Engineer: The target is a DUF2059 domain-containing protein from Flavobacterium.

Target sequence: MKKLFIAVAFMFVAQVSMAQTATTKAADPAFKKEVLRLLELSGTNAQYEALINPIIKSAPADKQADFKKEVTESLKGLTDKIAEIYMQEFTPEDVKTMIKYYESPVGKKAASKAGVLLEKGQAAGMEWGQSLQGIMMKYSGE

Starting minibinder sequence: SFASLFMAVVLSVAHAGEMAIVNEEIRETERRVRRKRREGDEEGLEEAEEFLRLLRRVARLPNRIHRIFIRLILQ

The two are predicted to dock like this:
């Protein structure tokens, strides 16, 4: 389980990084700043915590603080790459609309649940993975 | 790959939860629009209708980004 969870986290980062290489040419610093604000308002930091906590906990206790520092620093790069995907896929008006939503009381409630929703997704994926392993064993062979 | 399918499940469950929150607020706001109309509260009606338009537009945007991330993961 730990190895699968760590491999999935690396897969996610690699997939997002590859997407950024294709389409980063239309930079607009003001628009990027708005997108970064949207990502913060929508609960991205809580989602990062849900993603990295099991990875940090897998390290020796006396190295966890240094490991967390390096992972947290690398997440700044991931955030920039996600922002560039948003800039490709949304107009400035779309981003302003989403910001207005997350500034509302219901949007703040939704953002506050972003980490828990990711954790529930991880739990569901683990349950499905165990079921899939059983199915694969039943049909193992050619 | 199996890792890609696992991540797709993770993201899909999280997305469904977010959409459930937005869709419930749309239903609540639709009820509020009907109530304000019955009451003759023109200022409250305008405010509720504006918020409903915002929610409906927002509901479409996360679906689009979700599909993009799923496509990137599964290629």
């Amino acid at each position: 389980m730990k190895k699968l969870f760590i491999a999935v986290a690396f897969m996610f980062v690699a997939q997002v990084s590859m997407a950024q290489t294709a389409t980063t040419k239309a930079a607009d610093p003001a628009f990027k700043k708005e997108v970064l604000r949207l990502l913060e308002l929508s609960g991205t930091n809580a989602q990062y915590e849900a993603l990295i906590n099991p990875i940090i906990k897998s390290a020796p206790a006396d190295k966890q603080a240094d490991f967390k520092k390096e992972v947290t620093e690398s997440l700044k790069g991931l955030t920039d790459k996600i922002a560039e995907i948003y800039m490709q896929e949304f107009t400035p008006e779309d981003v302003k609309t989403m910001i207005k939503y997350y500034e509302s009381p219901v949007g703040k409630k939704a953002a506050s649940k972003a980490g828990v929703l990711l954790e529930k997704g991880q739990a569901a994926g683990m349950e499905w993975g165990q079921s899939l392993q059983g199915i694969m064993m039943k049909y193992s062979g050619e | 790959s199996f890792a890609s399918l696992f991540m797709a499940v993770v993201l899909s469950v999280a997305h469904a939860g977010e959409m459930a929150i937005v869709n419930e607020e749309i239903r609540e706001t639709e009820r509020r629009v009907r109530r304000k109309r019955r009451e003759g509260d023109e200022e409250g009606l305008e405010e509720a209708e504006e918020f409903l338009r915002l929610l409906r537009r927002v509901a479409r945007l996360p679906n689009r980004i979700h599909r993009i991330f799923i496509r990137l993961i599964l290629q």

Analyst: All structures and binding outcomes here are computed rather than measured.

Engineer: Is Arg57Gln, in the binder's second helix, an improvement over the starting design?

Analyst: No, it's a predicted step backward. Both side chains rest against target Thr97, and binder Leu54 adds a contact with target Tyr101. Losing the positive charge near the target's acidic Glu93 and Asp94 may be the cost.

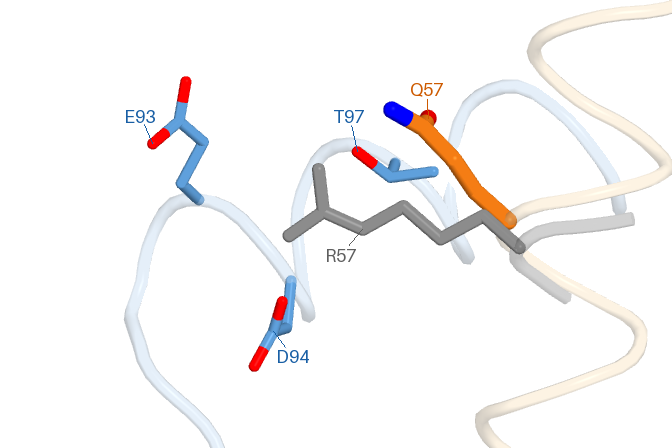
Arg57Gln near target Glu93, Asp94 and Thr97, with the old side chain gray, the new one orange and target residues blue. Throughout, dashed lines are the polar contacts of just the one model drawn; some don't hold up in repeat predictions, and the text doesn't count them.

Engineer: Is Ile21Tyr in the first helix, together with Arg57Tyr, an upgrade?

Analyst: No, it's a predicted downgrade. Binder Ile21 lies against target Ala110 and Lys113, and binder Arg57 against target Thr97, but the mutant can't be placed reliably. Crowding or lost charge could be responsible.

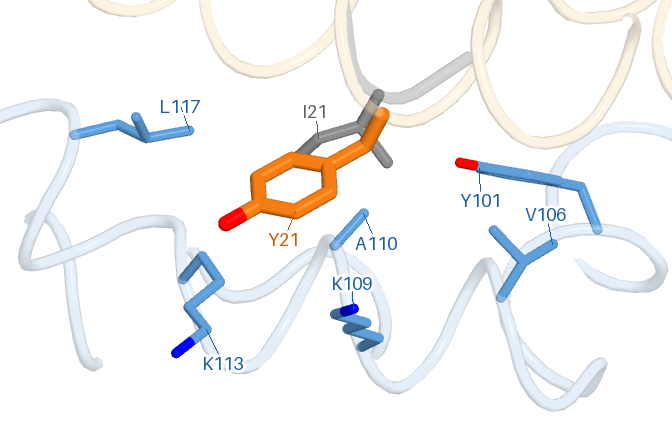
Ile21Tyr near target Ala110, Lys113 and Leu117.

Engineer: Do Leu5Trp and Val9Leu, early in the first helix, sacrifice binding strength?

Analyst: Yes, predicted strength is sacrificed. Leucine at 9 keeps valine's contacts with target Gly125 and Trp128, but tryptophan at 5 only grazes that Trp128, where leucine sits snugly. Extra bulk seems to fit this surface less well.

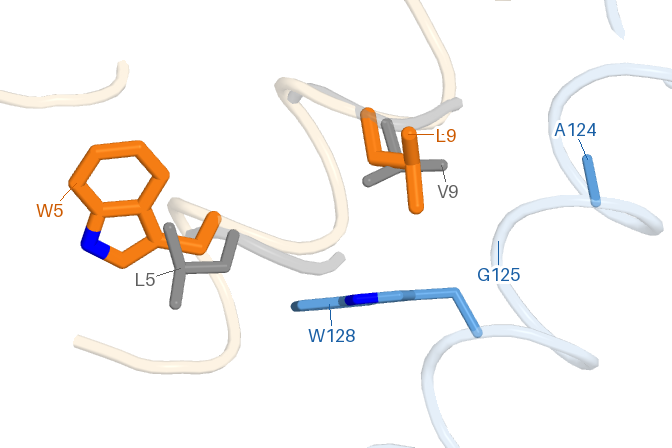
Leu5Trp and Val9Leu near target Ala124, Gly125 and Trp128.

Engineer: Is the mutant with Glu18Ile and Arg57Asn an improvement?

Analyst: No, it's a large step backward in predicted binding. Isoleucine can't make the hydrogen bond that first-helix Glu18 forms with target Tyr102, and asparagine lacks arginine's reach and charge beside target Thr97. Either could matter, and the new arrangement is uncertain.

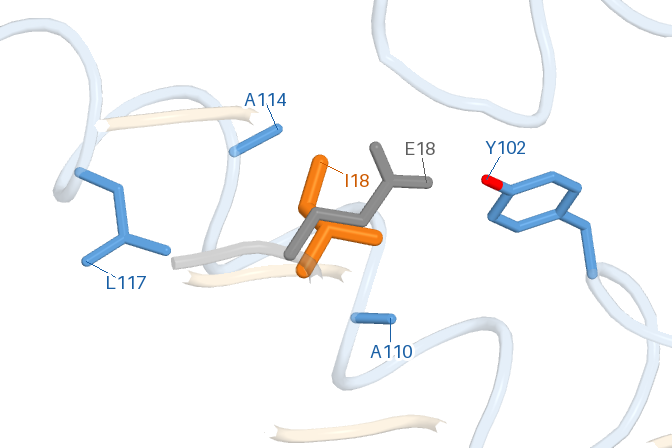
Glu18Ile near target Tyr102, Ala110 and Ala114.

Engineer: Is Leu54Arg, in the second helix, an upgrade?

Analyst: No, it's predicted to be a severe downgrade. The leucine nestles against target Thr97 and Lys100. There's no dependable structure for the mutant, but arginine plausibly spoils that packing and brings a positive charge up to the lysine.

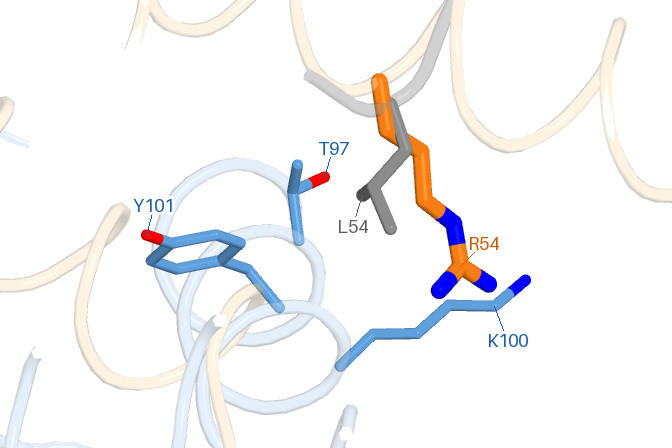
Leu54Arg, overlaid on the earlier design's pose, near target Thr97, Lys100 and Tyr101.

Engineer: Do Arg64Leu and Leu72Ile, late in the second helix, sacrifice strength?

Analyst: No, predicted strength is preserved. Binder position 64 trades a hydrogen bond to the backbone of target Glu89 for packing against target Tyr86, Glu89 and Phe90. Position 72 lets go of target Ala19, and binder Ile21 of target Lys113. Gains and losses may cancel, and neither mutation is kept.

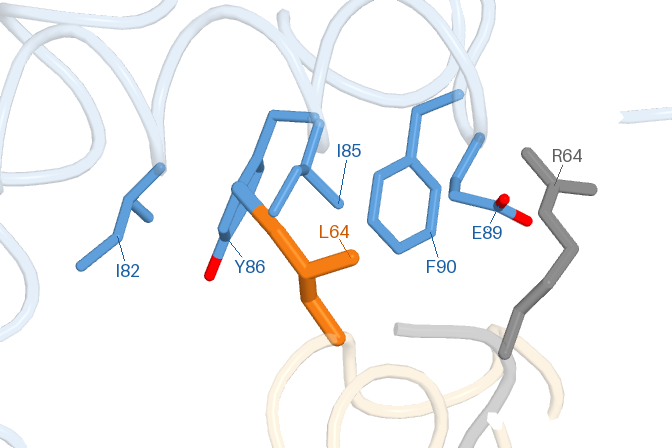
Arg64Leu near target Tyr86, Glu89 and Phe90, with the old binder overlaid on the new pose.

Engineer: Is Val10His, in the first helix, an improvement?

Analyst: No, it's a computed step backward. Valine fits against target Leu118, Gly121 and Gln122. The mutant's placement is unresolved, but a glycine lets helices approach closely, which may leave too little room for a histidine ring.

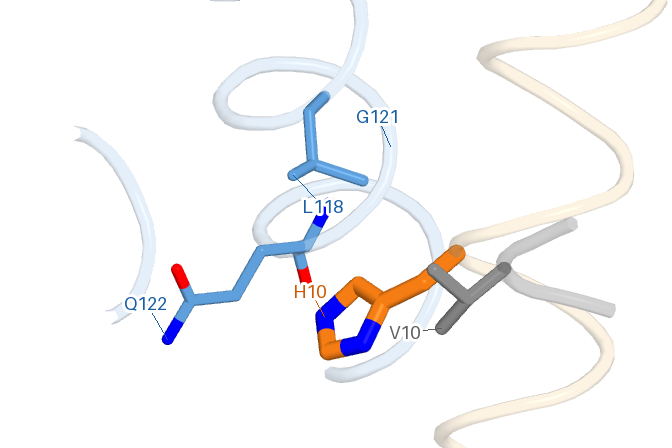
Val10His near target Leu118, Gly121 and Gln122.

Engineer: Are Ser1Val, at the binder's tip, and Val13Arg, in its first helix, an upgrade?

Analyst: No, they're a major predicted downgrade. Binder Ser1 only brushes target Met11, while binder Val13 sits on target Gly121. A long, charged arginine there is the likelier problem, though the mutations aren't separated and the new contacts are unknown.

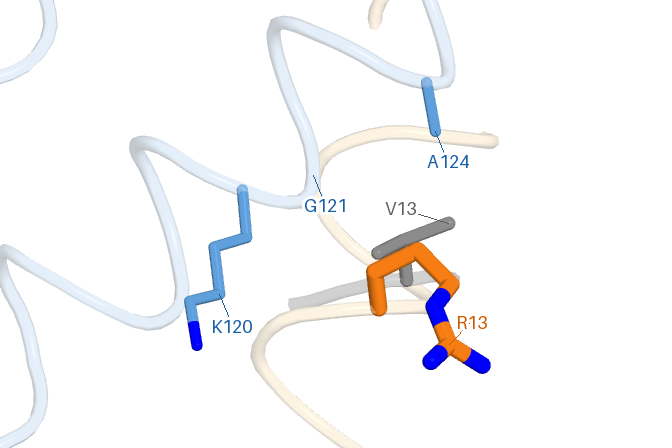
Val13Arg near target Lys120, Gly121 and Ala124.

Engineer: Do Leu11Arg and Leu72Val, one in each helix, sacrifice strength?

Analyst: Yes, modelled strength drops. Binder Leu11 skims target Leu118, and binder Leu72 meets target Ala19. With no trustworthy geometry for the mutant, these modest contacts don't explain the loss.

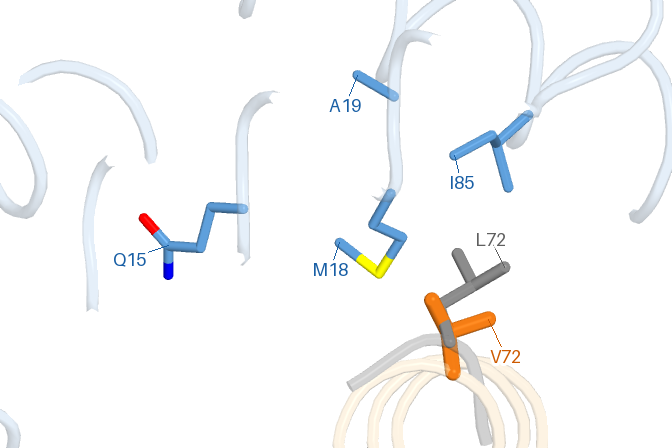
Leu72Val near target Gln15, Ala19 and Ile85.

Engineer: Is the second-helix pair Glu50Val and Leu61Arg an improvement?

Analyst: No, it's predicted to be on par, so the starting design stays. Position 50 loses its salt bridge to target Lys100. Leucine at 61 covers target Phe90, Asp94 and Met98, whereas arginine just reaches the methionine, and binder Ile65 also leaves that phenylalanine. In possible compensation, binder Glu18 hydrogen-bonds to target Tyr101 and meets target Ala110, while binder Ile68 picks up target Ile85.

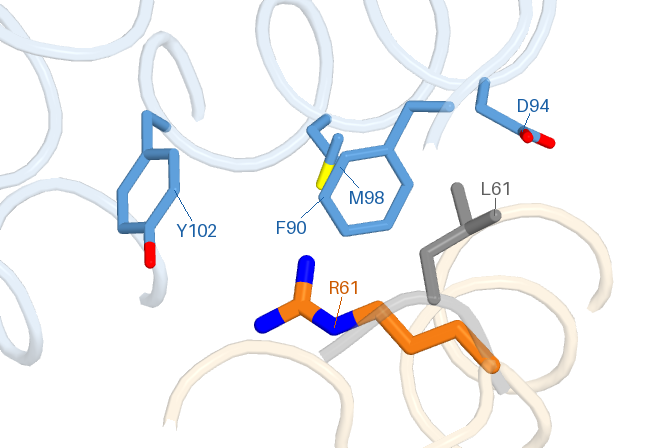
Leu61Arg near target Phe90, Asp94 and Met98.

Engineer: Is Val10Thr an upgrade?

Analyst: Yes, it's a predicted upgrade, and this becomes the best design so far. Threonine keeps valine's contacts with target Leu118, Gly121 and Gln122, and binder Ile73 gains one with target Phe12. Unlike histidine, threonine matches valine's compact, branched shape. Its hydroxyl may suit the neighboring glutamine, though no new hydrogen bond appears.

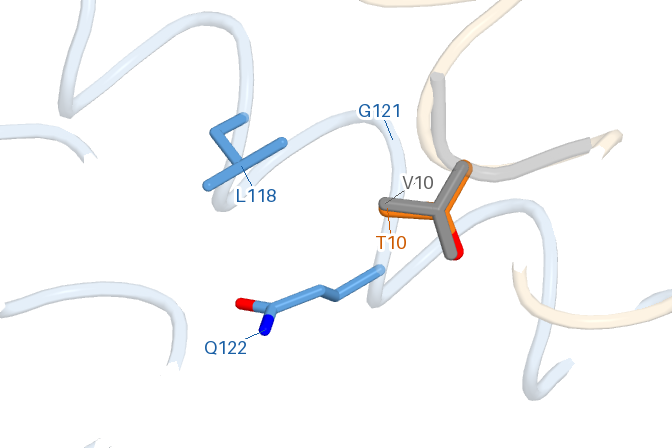
Val10Thr near target Leu118, Gly121 and Gln122.

Engineer: On that design, do Phe2Met and Leu72Trp, near opposite ends of the binder, sacrifice strength?

Analyst: Yes, expected strength is sacrificed. Position 2 holds on to target Gly129 and Leu132 but loses target Leu4, and position 72 shifts from target Ala19 to Ile85. Binder Phe6 also loses target Phe5, and binder Met7 loses target Val8 and Phe12. Thinner hydrophobic packing may account for the drop.

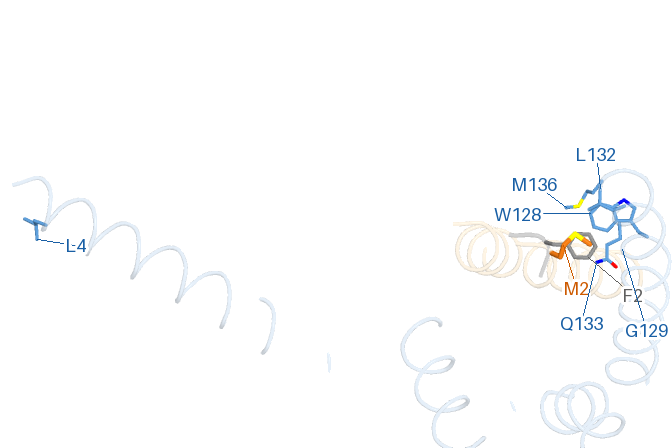
Phe2Met near target Leu4, Gly129 and Leu132.

Engineer: Are Val22Leu in the first helix and Val58Asn in the second an improvement over the best design so far?

Analyst: Yes, a large predicted improvement, and both carry forward. Valine at 22 hardly reaches target Tyr101, while the longer leucine settles against it. Position 58 stays on that tyrosine and exchanges target Thr97 for Met98. Binder Arg57 gains a salt bridge to target Glu93, and binder Phe69 meets target Tyr86. Fuller packing around the tyrosine is a plausible cause, but this pair alone can't assign credit.

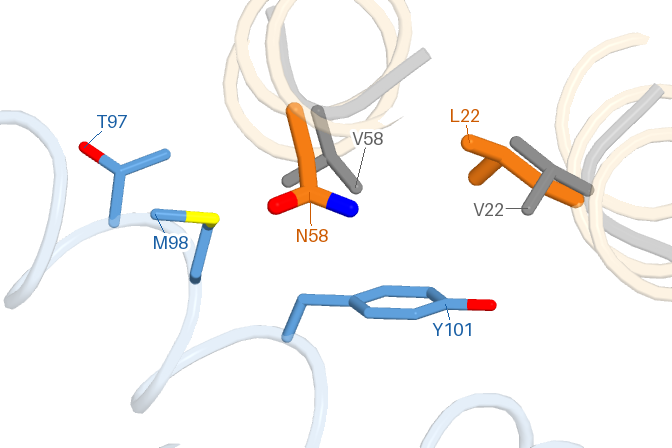
Val22Leu and Val58Asn near target Thr97, Met98 and Tyr101.

Engineer: Is Thr10Val with its neighbor Leu11Ile an upgrade?

Analyst: No, it's a predicted sideways move, and neither is kept. Position 10 still meets target Leu118, Gly121 and Gln122, while position 11 loses its faint touch on target Phe12 and Leu118. The binder's Arg57 salt bridge goes, as do its Phe6 contact with target Gln122 and its Phe69 contact with target Tyr86. Threonine's edge over valine may therefore depend on the surrounding sequence.

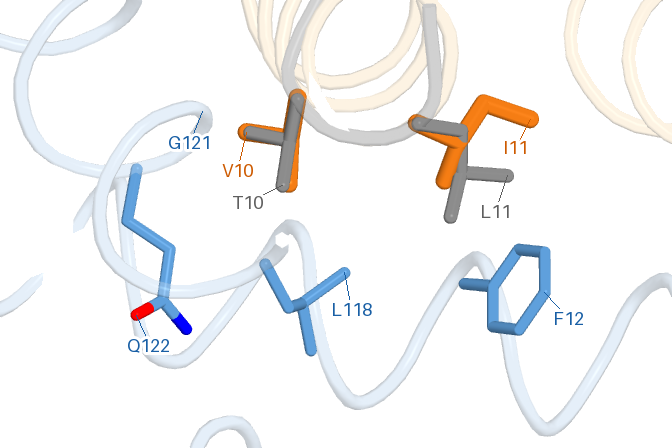
Thr10Val and Leu11Ile near target Phe12, Leu118, Gly121 and Gln122.

Engineer: Does Asn58Val on its own sacrifice strength?

Analyst: No, computed strength is preserved, and without a gain the asparagine stays. Valine keeps target Tyr101 and moves from target Met98 back to Thr97. Since undoing this mutation makes little difference, Val22Leu appears to be behind the earlier large gain.

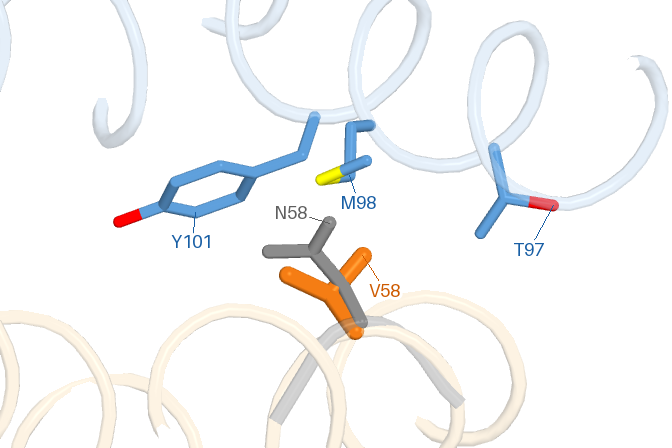
Asn58Val near target Thr97, Met98 and Tyr101.

Engineer: Is Asn58Val combined with Pro62Leu, a turn further along the second helix, an improvement?

Analyst: Yes, a predicted improvement, and both are kept. Valine again trades target Met98 for Thr97. Proline at 62 has no lasting target contact, and leucine lightly touches target Tyr102. Binder Glu18 gains a hydrogen bond to that tyrosine, and binder Arg64 a salt bridge to target Glu89. Asn58Val alone is neutral, which points to Pro62Leu. Proline lacks the backbone hydrogen that helices use for bonding, so replacing it may steady the helix and align its neighbors.

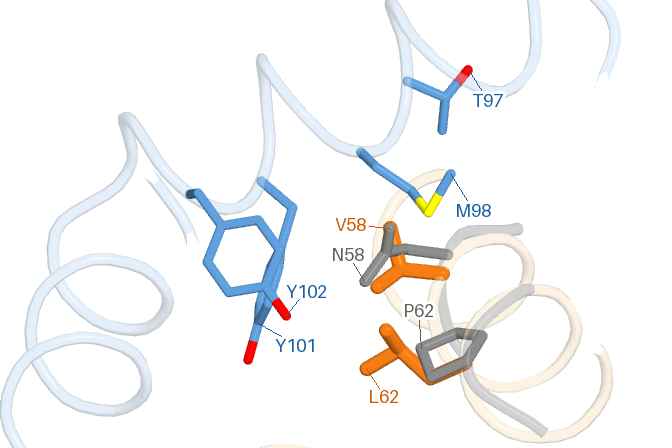
Asn58Val and Pro62Leu near target Thr97, Met98, Tyr101 and Tyr102.

Engineer: Is Glu25Ala, in the first helix, an upgrade?

Analyst: No, it's a sideways move in predicted binding and isn't kept. Alanine leans on target Val106 as glutamate does, while binder Ile21 gains target Lys113 and binder Phe51 gains target Val106. The negative charge seems dispensable here.

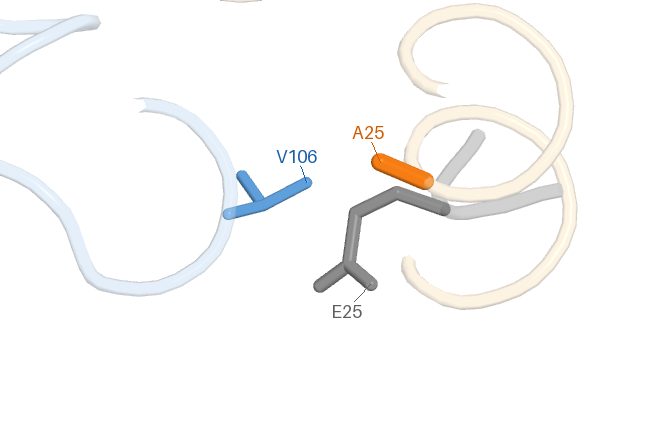
Glu25Ala near target Val106.

Engineer: Which design is best overall?

Analyst: The one carrying Val10Thr, Val22Leu and Pro62Leu, with position 58 back at its original valine. It's predicted to bind far better than the start, and its interface is modelled with confidence.

Final sequence: SFASLFMAVTLSVAHAGEMAILNEEIRETERRVRRKRREGDEEGLEEAEEFLRLLRRVARLLNRIHRIFIRLILQ

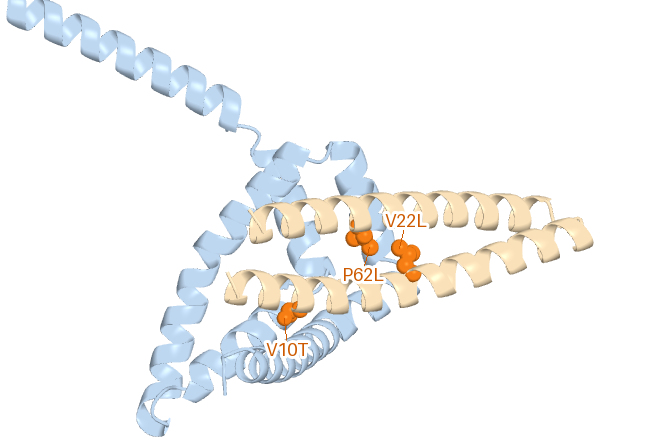
The final complex, with the target pale blue, the binder pale orange and side chains that differ from the start as orange spheres.

Engineer: What does this target want from a binder?

Analyst: The predictions favor two helices with a mostly hydrophobic face. On the first, binder Phe2, Leu5 and Phe6 cover the target's stretch from Gln122 to Leu132. Compact side chains at binder positions 9, 10, 13 and 14 suit the surface around target Leu118, Gly121 and Gly125, and binder Ile21 rests on target Ala110. The clearest gain comes with leucine at 22, which joins binder Leu55 and Val58 around target Tyr101.

On the second helix, they favor leucine at 54 against target Thr97 and Lys100, and leucine over proline at 62. Binder Leu61, Ile65 and Phe69 cover the patch around target Tyr86 and Phe90. Polar links complete the interface, running from binder Glu18 to target Tyr102, binder Glu50 to target Lys100, and binder Arg57 and Arg64 to target Asp94 and Glu89.

Binder positions 25, 50, 58, 61 and 64 appear more tolerant, though some change only in pairs. The predictions disfavor arginine at 54, histidine at 10 and giving up arginine at 57. Less certainly, because the evidence comes from paired mutations, they also disfavor arginine at 13, losing glutamate at 18, and extra bulk at 5, 9 or 21.